Designing an antibody Fv against an HMA domain-containing protein

Target sequence: MKRTYEIKGMTCNGCRGHVEDTLLNVAGVADVSVDLKNTAATVESQFEVPLENLQKALENNGGQYKIQPKNKVGQT

Starting Fv, with heavy (H:) and light (L:) chains each numbered sequentially: VH: QVQLVETGGGLVQPGGSLRLSCEASEITFDDLYMTWVRQAPGKGLEWVSLIYFGGLSSLSDSLKGRFTVSRDNSKNTMNLEMNSLRAGDTAVYYCARTILGPFSGMDVWGQGTTVTVSS VL: AIQLTQSPSSLSASVGDRVTITCQATHDNPGDFNWYQQKPGKAPKLLIYDASNLHTGVPSRFSGSGFGTTFTFTISSLQPEDIATYFCHQRLKMRSIFGPGTKVEIK

Modelled complex:
Amino acid sequence: MKRTYEIKGMTCNGCRGHVEDTLLNVAGVADVSVDLKNTAATVESQFEVPLENLQKALENNGGQYKIQPKNKVGQT
Amino acid sequence: QVQLVETGGGLVQPGGSLRLSCEASEITFDDLYMTWVRQAPGKGLEWVSLIYFGGLSSLSDSLKGRFTVSRDNSKNTMNLEMNSLRAGDTAVYYCARTILGPFSGMDVWGQGTTVTVSS
Amino acid sequence: AIQLTQSPSSLSASVGDRVTITCQATHDNPGDFNWYQQKPGKAPKLLIYDASNLHTGVPSRFSGSGFGTTFTFTISSLQPEDIATYFCHQRLKMRSIFGPGTKVEIK
């Protein structure tokens, strides 16, 4: 399954890699695609990964990124 | 301070197998991932594999099917299973870690373990 | 294929000289970019991360810069203890790649 999230705080060139690695480090995550232009991350997993787990991972790495659901698109 | 120690190197014949281990001196938190890097005698550094805390892993394309990486977080270890070894796999094998944070590289490396593939 | 090149492959310079090493990536929009020092018989040591940031404890004579596909590493005043091989490193999604290295020697 794929879910797309909004990532607030991605304002730098290196933010894509950092957000990718941070989310890839979460159990159950199989792939992550980060779109800097739309401040979005698409997370691929075989099973639902709780938003709380993604948010906790971003907070543990300095807390500068916030993740929240998008209400549409990116689902497959 | 975190220290990484590689073990399991040695002399092996072509077609043989070895299992390398990397042990961290402290319990690692879910904010880091581990990497294998190798260096053939007189050559540069070659990325071999990585493994995230959650178990997601990746290997260099040339090594897929022969090598497997795994991680046991309860023992603070990472392993590299090497099969069908060839002379070109002769190298010092390093483990390294990356702490997840803004823009970090591989900040801690082990001393390396030597694998020699020779008939 | 994704590759990094480094130039020069080796150099010899005097104590106090400014040394510059260039790394070239094949992708227009490379990921996180780092520099490592490796002394003979030792493991690599991180010097610079994200192109320009000094890792903790690294002397200020080391610096890095760059964007796009071209990155540079500079030793402002070469010291005897800087004899080593220097590697650039590009982090990509779920993989890494190293440059071939630059061997630095003292004349």
């Amino acid at each position: 399954m794929k879910r797309t999230y909004e990532i607030k705080g991605m304002t730098c060139n290196g933010c894509r890699g950092h957000v990718e690695d941070t989310l890839l480090n979460v159990a159950g995550v199989a792939d992550v695609s980060v779109d800097l232009k739309n401040t979005a991350a698409t997370v691929e997993s075989q099973f639902e990964v709780p938003l709380e787990n993604l948010q906790k991972a971003l907070e543990n790495n300095g807390g500068q990124y916030k993740i929240q659901p998008k209400n549409k698109v990116g689902q497959t | 301070q975190v220290q990484l120690v590689e073990t399991g190197g040695g002399l092996v014949q072509p077609g043989g197998s070895l299992r390398l281990s990397c042990e961290a001196s402290e319990i690692t938190f879910d904010d880091l991932y581990m990497t294998w890097v190798r260096q053939a005698p007189g050559k540069g550094l070659e990325w071999v594999s990585l493994i995230y805390f959650g178990g997601l892993s990746s290997l260099s394309d040339s090594l897929k099917g022969r090598f497997t990486v795994s991680r046991d977080n309860s023992k603070n270890t990472m392993n590299l299973e090497m099969n069908s070894l060839r002379a070109g796999d002769t190298a010092v094998y390093y483990c390294a870690r990356t702490i997840l944070g803004p823009f970090s590289g591989m900040d801690v490396w082990g001393q390396g373990t030597t694998v020699t593939v020779s008939s | 294929a994704i590759q990094l090149t480094q130039s020069p492959s080796s150099l010899s310079a005097s104590v106090g000289d400014r040394v510059t090493i260039t790394c070239q990536a094949t992708h227009d929009n490379p990921g996180d970019f780092n520099w490592y020092q490796q002394k003979p018989g030792k493991a690599p040591k991180l010097l610079i991360y994200d192109a320009s940031n000094l890792h903790t404890g690294v002397p200020s004579r080391f610096s890095g810069s760059g964007f796009g596909t071209t990155f540079t590493f500079t030793i402002s005043s070469l010291q005897p203890e800087d004899i080593a091989t220097y590697f650039c490193h590009q982090r990509l999604k779920m993989r890494s790649i190293f440059g071939p290295g630059t061997k630095v020697e003292i004349k």

All structures and outcomes here are computed predictions, and none has been confirmed by experiment.

Round 1. What does H:L100W do in CDR-H3?

Prediction: It underperforms the starting design, our first baseline, in silico. H:Leu100 rests against the target's helical Asp21 and Asn25, whereas tryptophan lies against target Cys15, His18 and Tyr65. The pose shifts, and L:Met94 loses target Leu24. The large ring probably cannot fit where leucine sits.

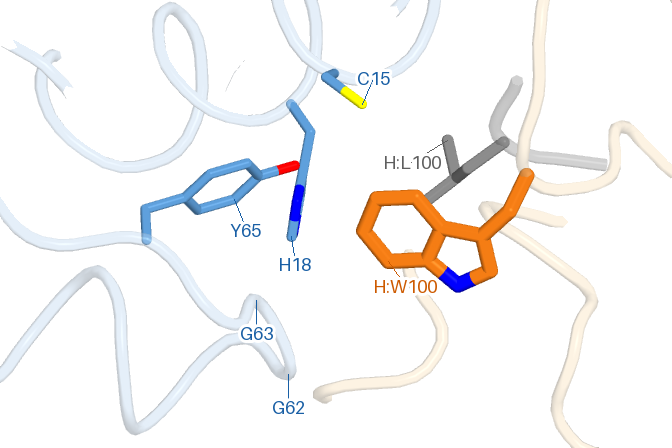
H:L100W near target Cys15, His18 and Tyr65, with the old binder overlaid on the new pose (old side chain gray, new orange, target blue). Throughout, dashed lines are the polar contacts of just the one model drawn; a bond that most other predictions lack is treated as absent in the text.

Round 2. How does H:D31L + H:Y33F fare in CDR-H1?

Prediction: The pair underperforms in silico. H:Asp31 grazes target Asn25 and Asn61, and leucine grazes Asn60 and Asn61. Phenylalanine keeps H:Tyr33's faint contact with target Asp21 but not Asn25. Losing polar groups beside a polar surface may hurt, though neither substitution is tested alone.

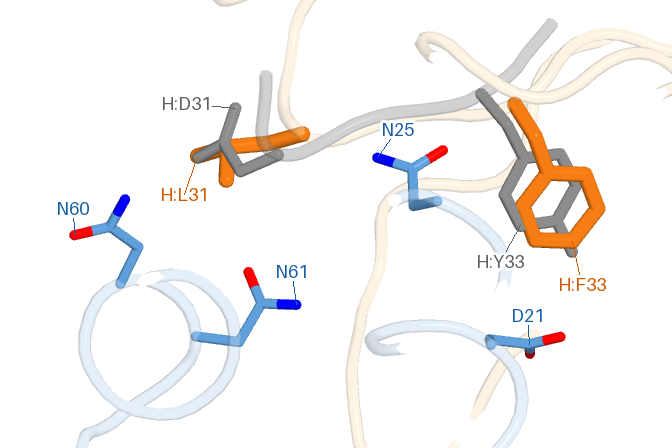
H:D31L + H:Y33F with target Asp21, Asn25, Asn60 and Asn61.

Round 3. What follows from L:N29E + L:M94K?

Prediction: In silico, the variant is about level with the baseline, which stays. Glutamate in CDR-L1 loses L:Asn29's slight contact with target Arg16. Lysine in CDR-L3 keeps methionine's packing against target Leu24, adding a hydrogen bond to the Ala30 backbone and a salt bridge to Asp31. These extra bonds bring the pair no net gain.

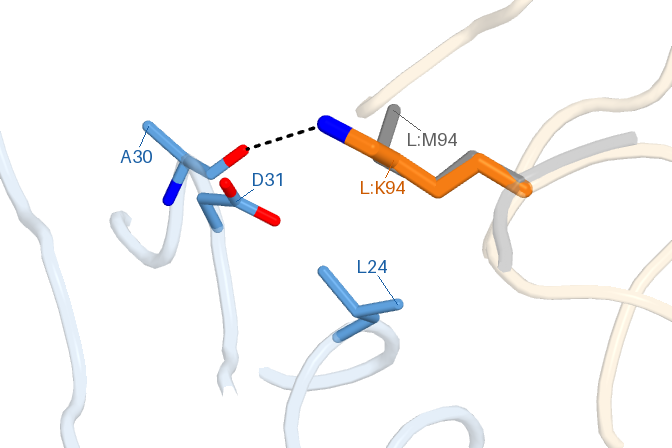
L:M94K with target Leu24, Ala30 and Asp31.

Round 4. What about H:Y33D + H:F103Y?

Prediction: This combination underperforms in silico. Aspartate loses H:Tyr33's marginal contacts with target Asp21 and Asn25. In CDR-H3, H:Phe103 has no lasting target contact, and tyrosine only brushes Arg16. The Fv adopts a different pose, which these small local changes do not explain.

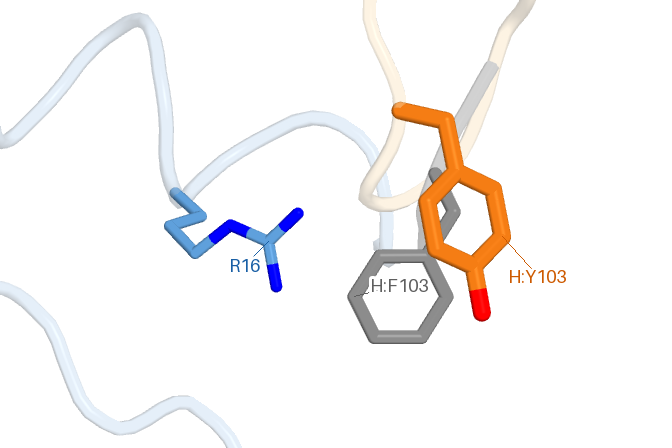
H:F103Y near target Arg16, with the old binder overlaid on the new pose.

Round 5. How does the design respond to H:Y52W + L:N29H?

Prediction: It underperforms by a wide margin in silico. H:Tyr52 in CDR-H2 hydrogen-bonds to target Asp21 and nestles against Asp21, Leu24 and Asn25, while L:Asn29 just reaches Arg16. The variant has no reliable placement, so its contacts cannot be read. Tryptophan, bulkier and lacking the hydroxyl, is the likelier cause, but this remains an inference.

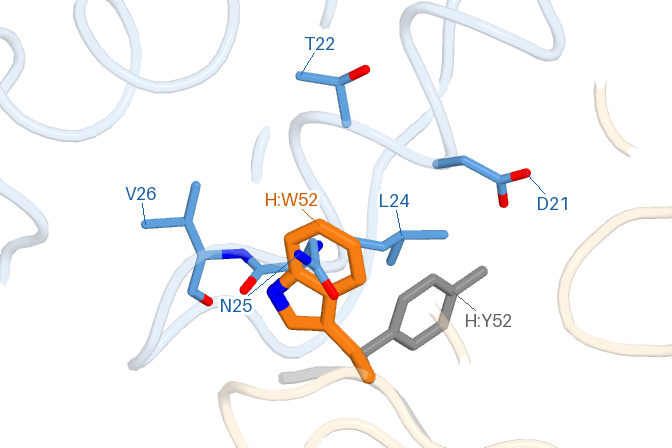
H:Y52W overlaid on the earlier design's pose, with target Asp21, Thr22, Leu24, Asn25 and Val26.

Round 6. What happens with H:Y52N?

Prediction: Asparagine underperforms tyrosine in silico. It hydrogen-bonds to the target's Leu24 backbone and touches Asn25, but loses the bond to Asp21. As the pose shifts, H:Leu32 meets target Asp21 and H:Leu100 meets Asn61, while H:Leu56 and L:Met94 both leave Leu24. Tyrosine seems to offer the combination of reach, ring and hydroxyl that this helix favors.

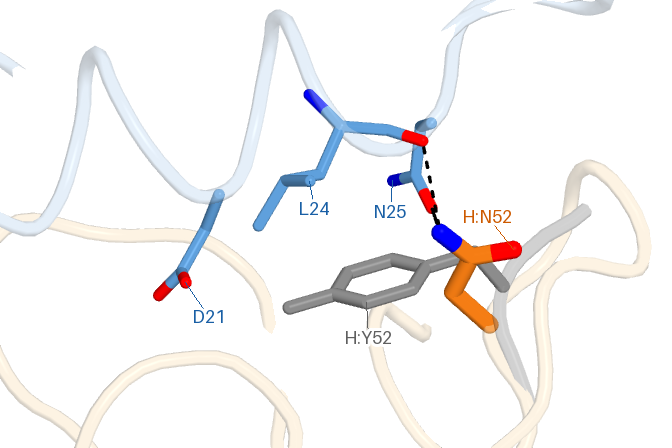
H:Y52N with target Asp21, Leu24 and Asn25.

Round 7. Where does H:Y33L + L:N29I lead?

Prediction: The pair outperforms the baseline in silico and is carried forward. Both CDR1 positions give up their faint contacts, H:Tyr33 with target Asp21 and Asn25, and L:Asn29 with Arg16. Neither new side chain holds a contact, and L:Asp32 now sits near the like-charged target Asp21. The contacts do not explain the gain; an effect on loop shape is possible.

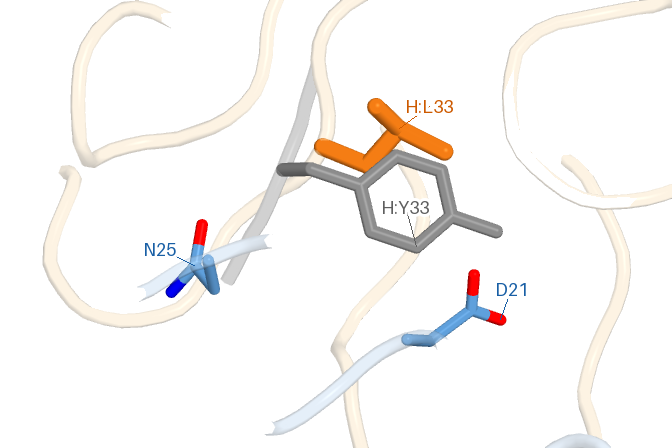
H:Y33L with target Asp21 and Asn25.

Round 8. What is the effect of H:L100Q + L:P30G?

Prediction: The variant heavily underperforms the new baseline in silico. Glutamine gives up leucine's packing against target Asp21 and Asn25 and only skims His18. Glycine loses L:Pro30's contact with target Arg16, and the pose changes. Lost nonpolar packing and a looser CDR-L1 could both contribute.

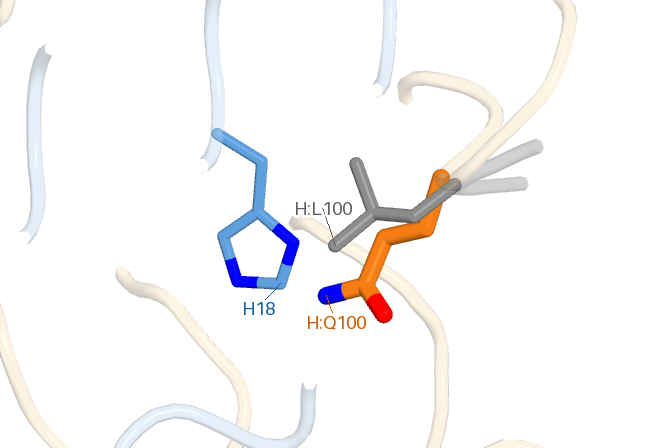
H:L100Q near target His18, with the old binder overlaid on the new pose.

Round 9. How does H:L56H fare in CDR-H2?

Prediction: In silico, histidine underperforms leucine by a large margin. H:Leu56 covers target Leu24 and Ala30. Histidine keeps Ala30 and hydrogen-bonds to its backbone, but leaves Leu24. A rigid, polar ring may suit this small nonpolar patch poorly.

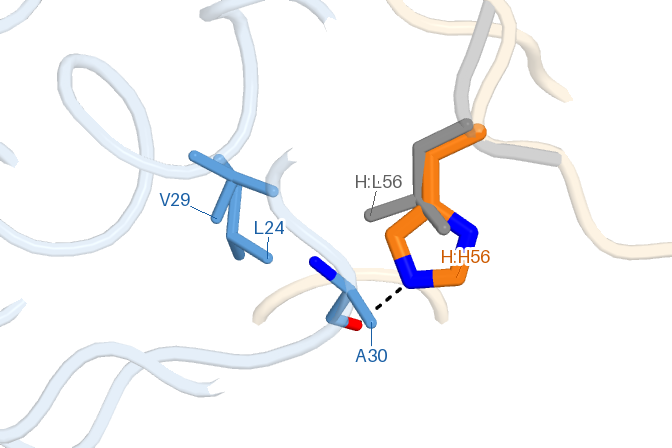
H:L56H with target Leu24, Val29 and Ala30.

Round 10. What does H:L100I do?

Prediction: The two isomers perform about equally in silico, so leucine stays. Isoleucine lies against the same target residues, Asp21 and Asn25. Alongside the tryptophan and glutamine variants, this suggests a preference for a medium-sized aliphatic side chain.

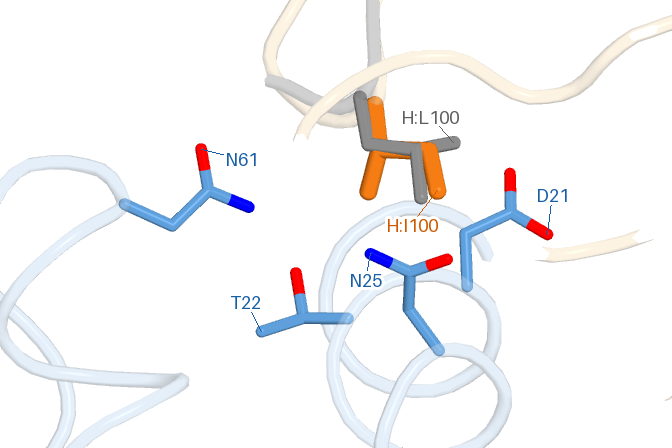
H:L100I with target Asp21, Thr22, Asn25 and Asn61.

Round 11. What comes of H:F53M + H:L56T?

Prediction: The pair roughly matches the baseline in silico and is not adopted. Methionine keeps H:Phe53's hydrogen bond to target Asn25, which uses the binder's backbone. Threonine retains target Ala30, loses Leu24 and bonds to the Val29 backbone. Histidine also loses Leu24, so its penalty may owe more to size or shape than to that missing contact.

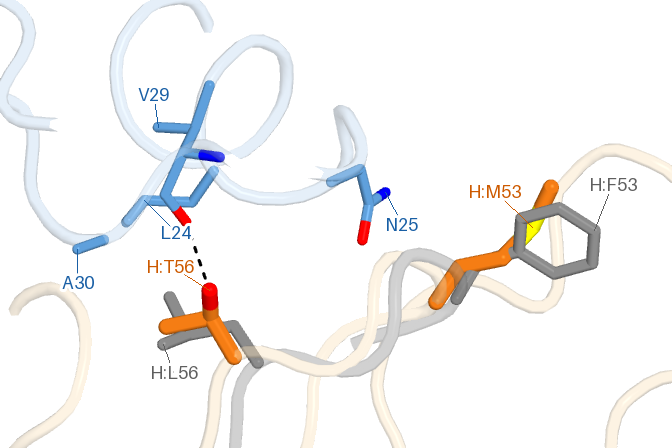
H:F53M + H:L56T with target Leu24, Asn25, Val29 and Ala30.

Round 12. How does L:R91Y play out in CDR-L3?

Prediction: It underperforms severely in silico. The salt bridge from L:Arg91 to target Asp21 becomes a neutral hydrogen bond, and the Fv takes a different pose. That carboxylate appears to need a positive partner, perhaps especially with L:Asp32 nearby.

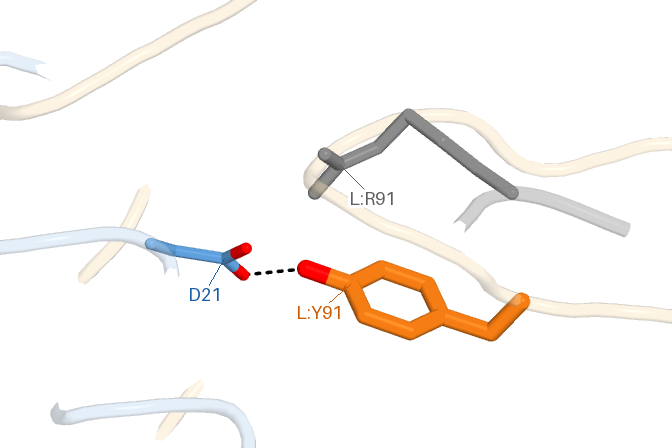
L:R91Y with target Asp21.

Round 13. What about H:F53I + L:M94I?

Prediction: Together they greatly underperform in silico. H:Ile53 keeps the backbone bond to target Asn25, while L:Ile94 loses methionine's now slight contacts with Leu24, Ala30 and Asp31. Around target Asn25, H:Gly54 exchanges its backbone-to-backbone bond for another hydrogen bond, H:Leu100 withdraws, and H:Leu32 moves in, also touching Asp21. Branching next to the backbone may distort either loop.

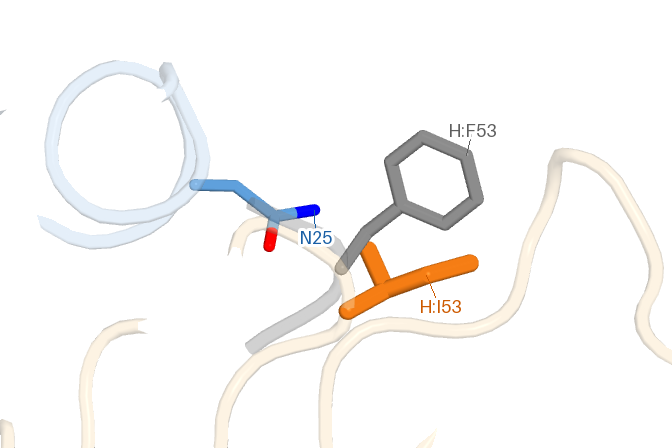
H:F53I with target Asn25.

Round 14. What follows from L:D32N + L:R91K?

Prediction: This variant outperforms the baseline in silico and replaces it. Asparagine removes the negative charge near target Asp21 and hydrogen-bonds to the Gly14 backbone. Lysine preserves arginine's salt bridge to Asp21, and L:Asp50 gains a hydrogen bond to target His18. Relieving repulsion while keeping the ion pair is a plausible reason, though this round cannot divide the credit.

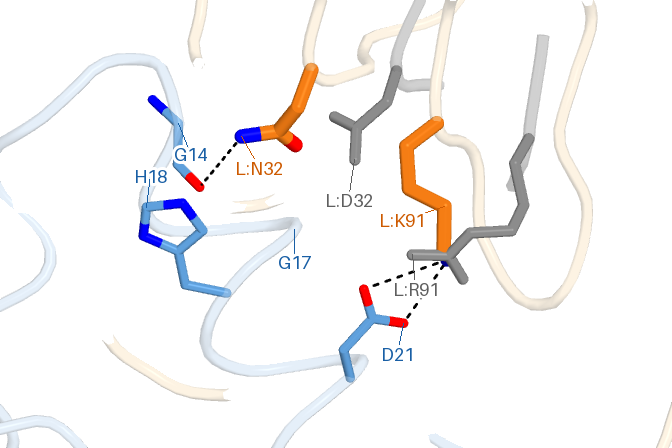
L:D32N + L:R91K with target Gly14, Gly17, His18 and Asp21.

Round 15. What does H:L32P do in CDR-H1?

Prediction: Proline outperforms leucine in silico and joins the baseline. Either residue only grazes target Asn25, but the neighbors change: the H:Asp30 backbone bonds to target Asn61, and the H:Asp31 backbone to Asn25. L:Met94 also settles against target Asp31. Proline restricts the backbone and probably holds the loop in a shape suited to these bonds.

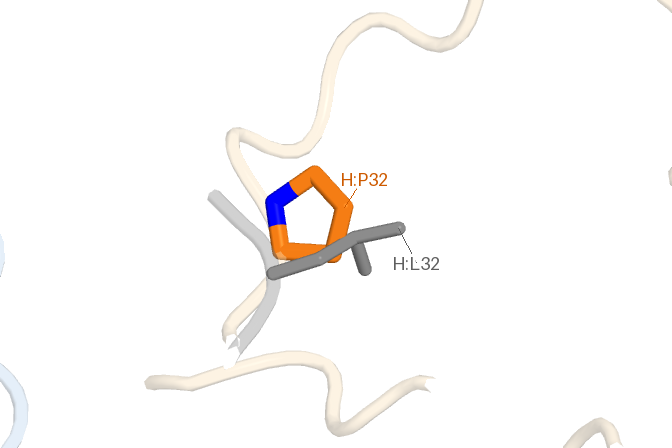
H:L32P, with no target residue close enough to be drawn.

Round 16. What happens with L:K91R?

Prediction: Restoring arginine underperforms in silico. The salt bridge to target Asp21 persists, and the H:Gly101 backbone gains a bond to His18. However, L:Asn32 loses its bond to target Gly14, and L:Met94 loses Leu24 and Asp31. Lysine is thus favored in this baseline, perhaps because its smaller charged end lets neighboring loops settle.

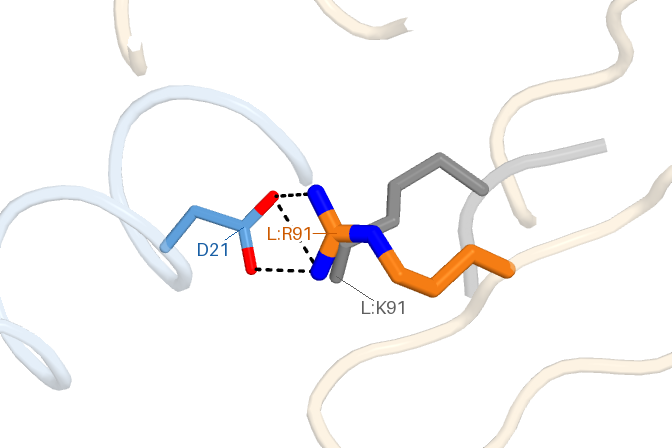
L:K91R with target Asp21.

Round 17. How does H:G101A fare in CDR-H3?

Prediction: In silico, alanine underperforms glycine. The H:Gly101 backbone bonds to target Thr22, whereas alanine lies against Asn60 and Asn61. H:Phe103 gains target His18, but H:Asp30, H:Ile99 and H:Leu100 all lose contacts with Asn61. Even a methyl group seems enough to rearrange this loop.

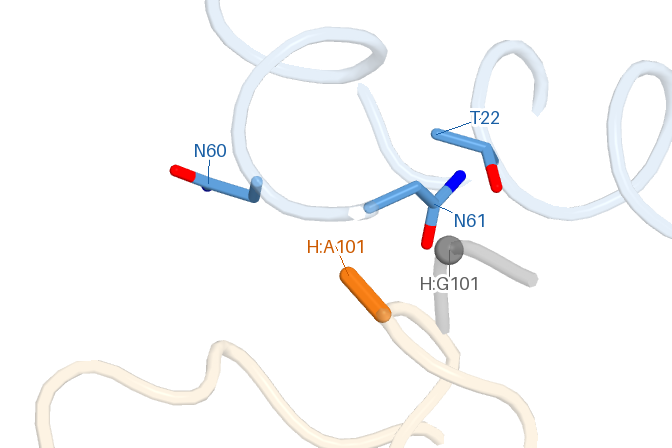
H:G101A with target Thr22, Asn60 and Asn61.

Round 18. What is the effect of L:N32H + L:K93T?

Prediction: The pair underperforms sharply in silico. Histidine loses L:Asn32's bond to target Gly14 and only brushes Gly14, Gly17 and His18. L:Lys93 lies along target Glu20 and Leu24, forms a salt bridge with Asp31 and bonds to the Val32 backbone; short, neutral threonine retains only Leu24. The heavy-chain contacts with target Asn61 also disappear. Either substitution could contribute.

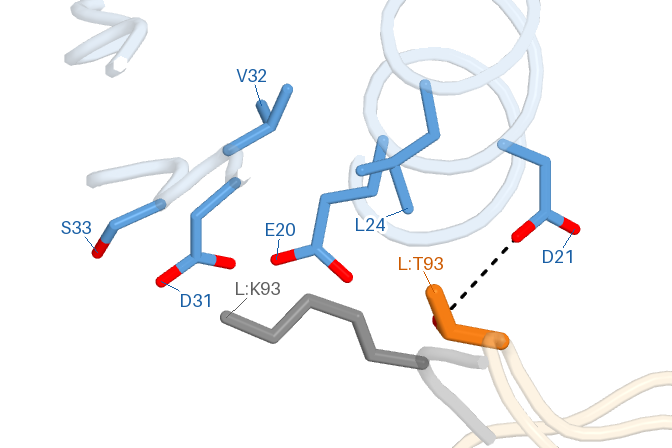
L:K93T with target Glu20, Asp21, Leu24, Asp31, Val32 and Ser33.

The best design is the baseline from round 15, carrying H:L32P + H:Y33L + L:N29I + L:D32N + L:R91K. It far outperforms the start in silico, with a confidently predicted interface.

Final sequence: VH: QVQLVETGGGLVQPGGSLRLSCEASEITFDDPLMTWVRQAPGKGLEWVSLIYFGGLSSLSDSLKGRFTVSRDNSKNTMNLEMNSLRAGDTAVYYCARTILGPFSGMDVWGQGTTVTVSS VL: AIQLTQSPSSLSASVGDRVTITCQATHDIPGNFNWYQQKPGKAPKLLIYDASNLHTGVPSRFSGSGFGTTFTFTISSLQPEDIATYFCHQKLKMRSIFGPGTKVEIK

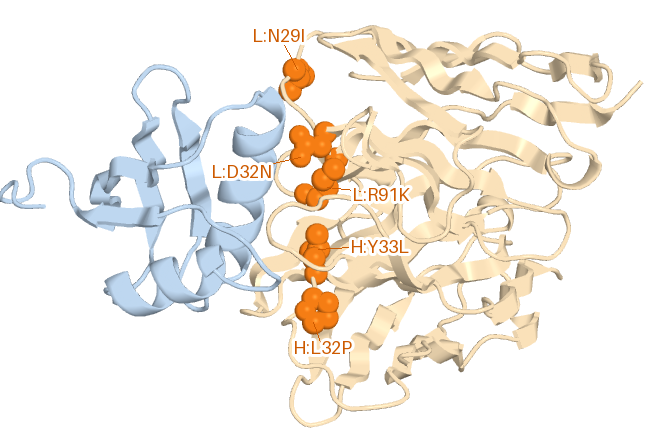
The final complex, with the target pale blue, the binder pale orange and side chains that differ from the start as orange spheres.

What does this target want from a binder? The predictions favor an interface centered on its helical Asp21, Leu24 and Asn25. Target Asp21 is best met by the hydroxyl of H:Tyr52 and the positive charge of L:Lys91, with neutral L:Asn32 nearby bonding to target Gly14. A medium aliphatic residue at H:100, leucine or isoleucine, covers target Asp21 and Asn25. H:Leu56 suits the target's Leu24 and Ala30 patch, with threonine tolerated in the pair tested, and the long, positive L:Lys93 reaches across Leu24 to target Asp31.

The predictions also favor loops that present their backbones to target Thr22, Asn25 and Asn61, apparently helped by H:Pro32 and H:Gly101. They argue against tryptophan at H:100, histidine at H:56, any side chain at H:101, replacing H:Tyr52 or removing the charge at L:91, and probably against an acid close to target Asp21. An added hydrogen bond or salt bridge does not by itself improve predicted binding.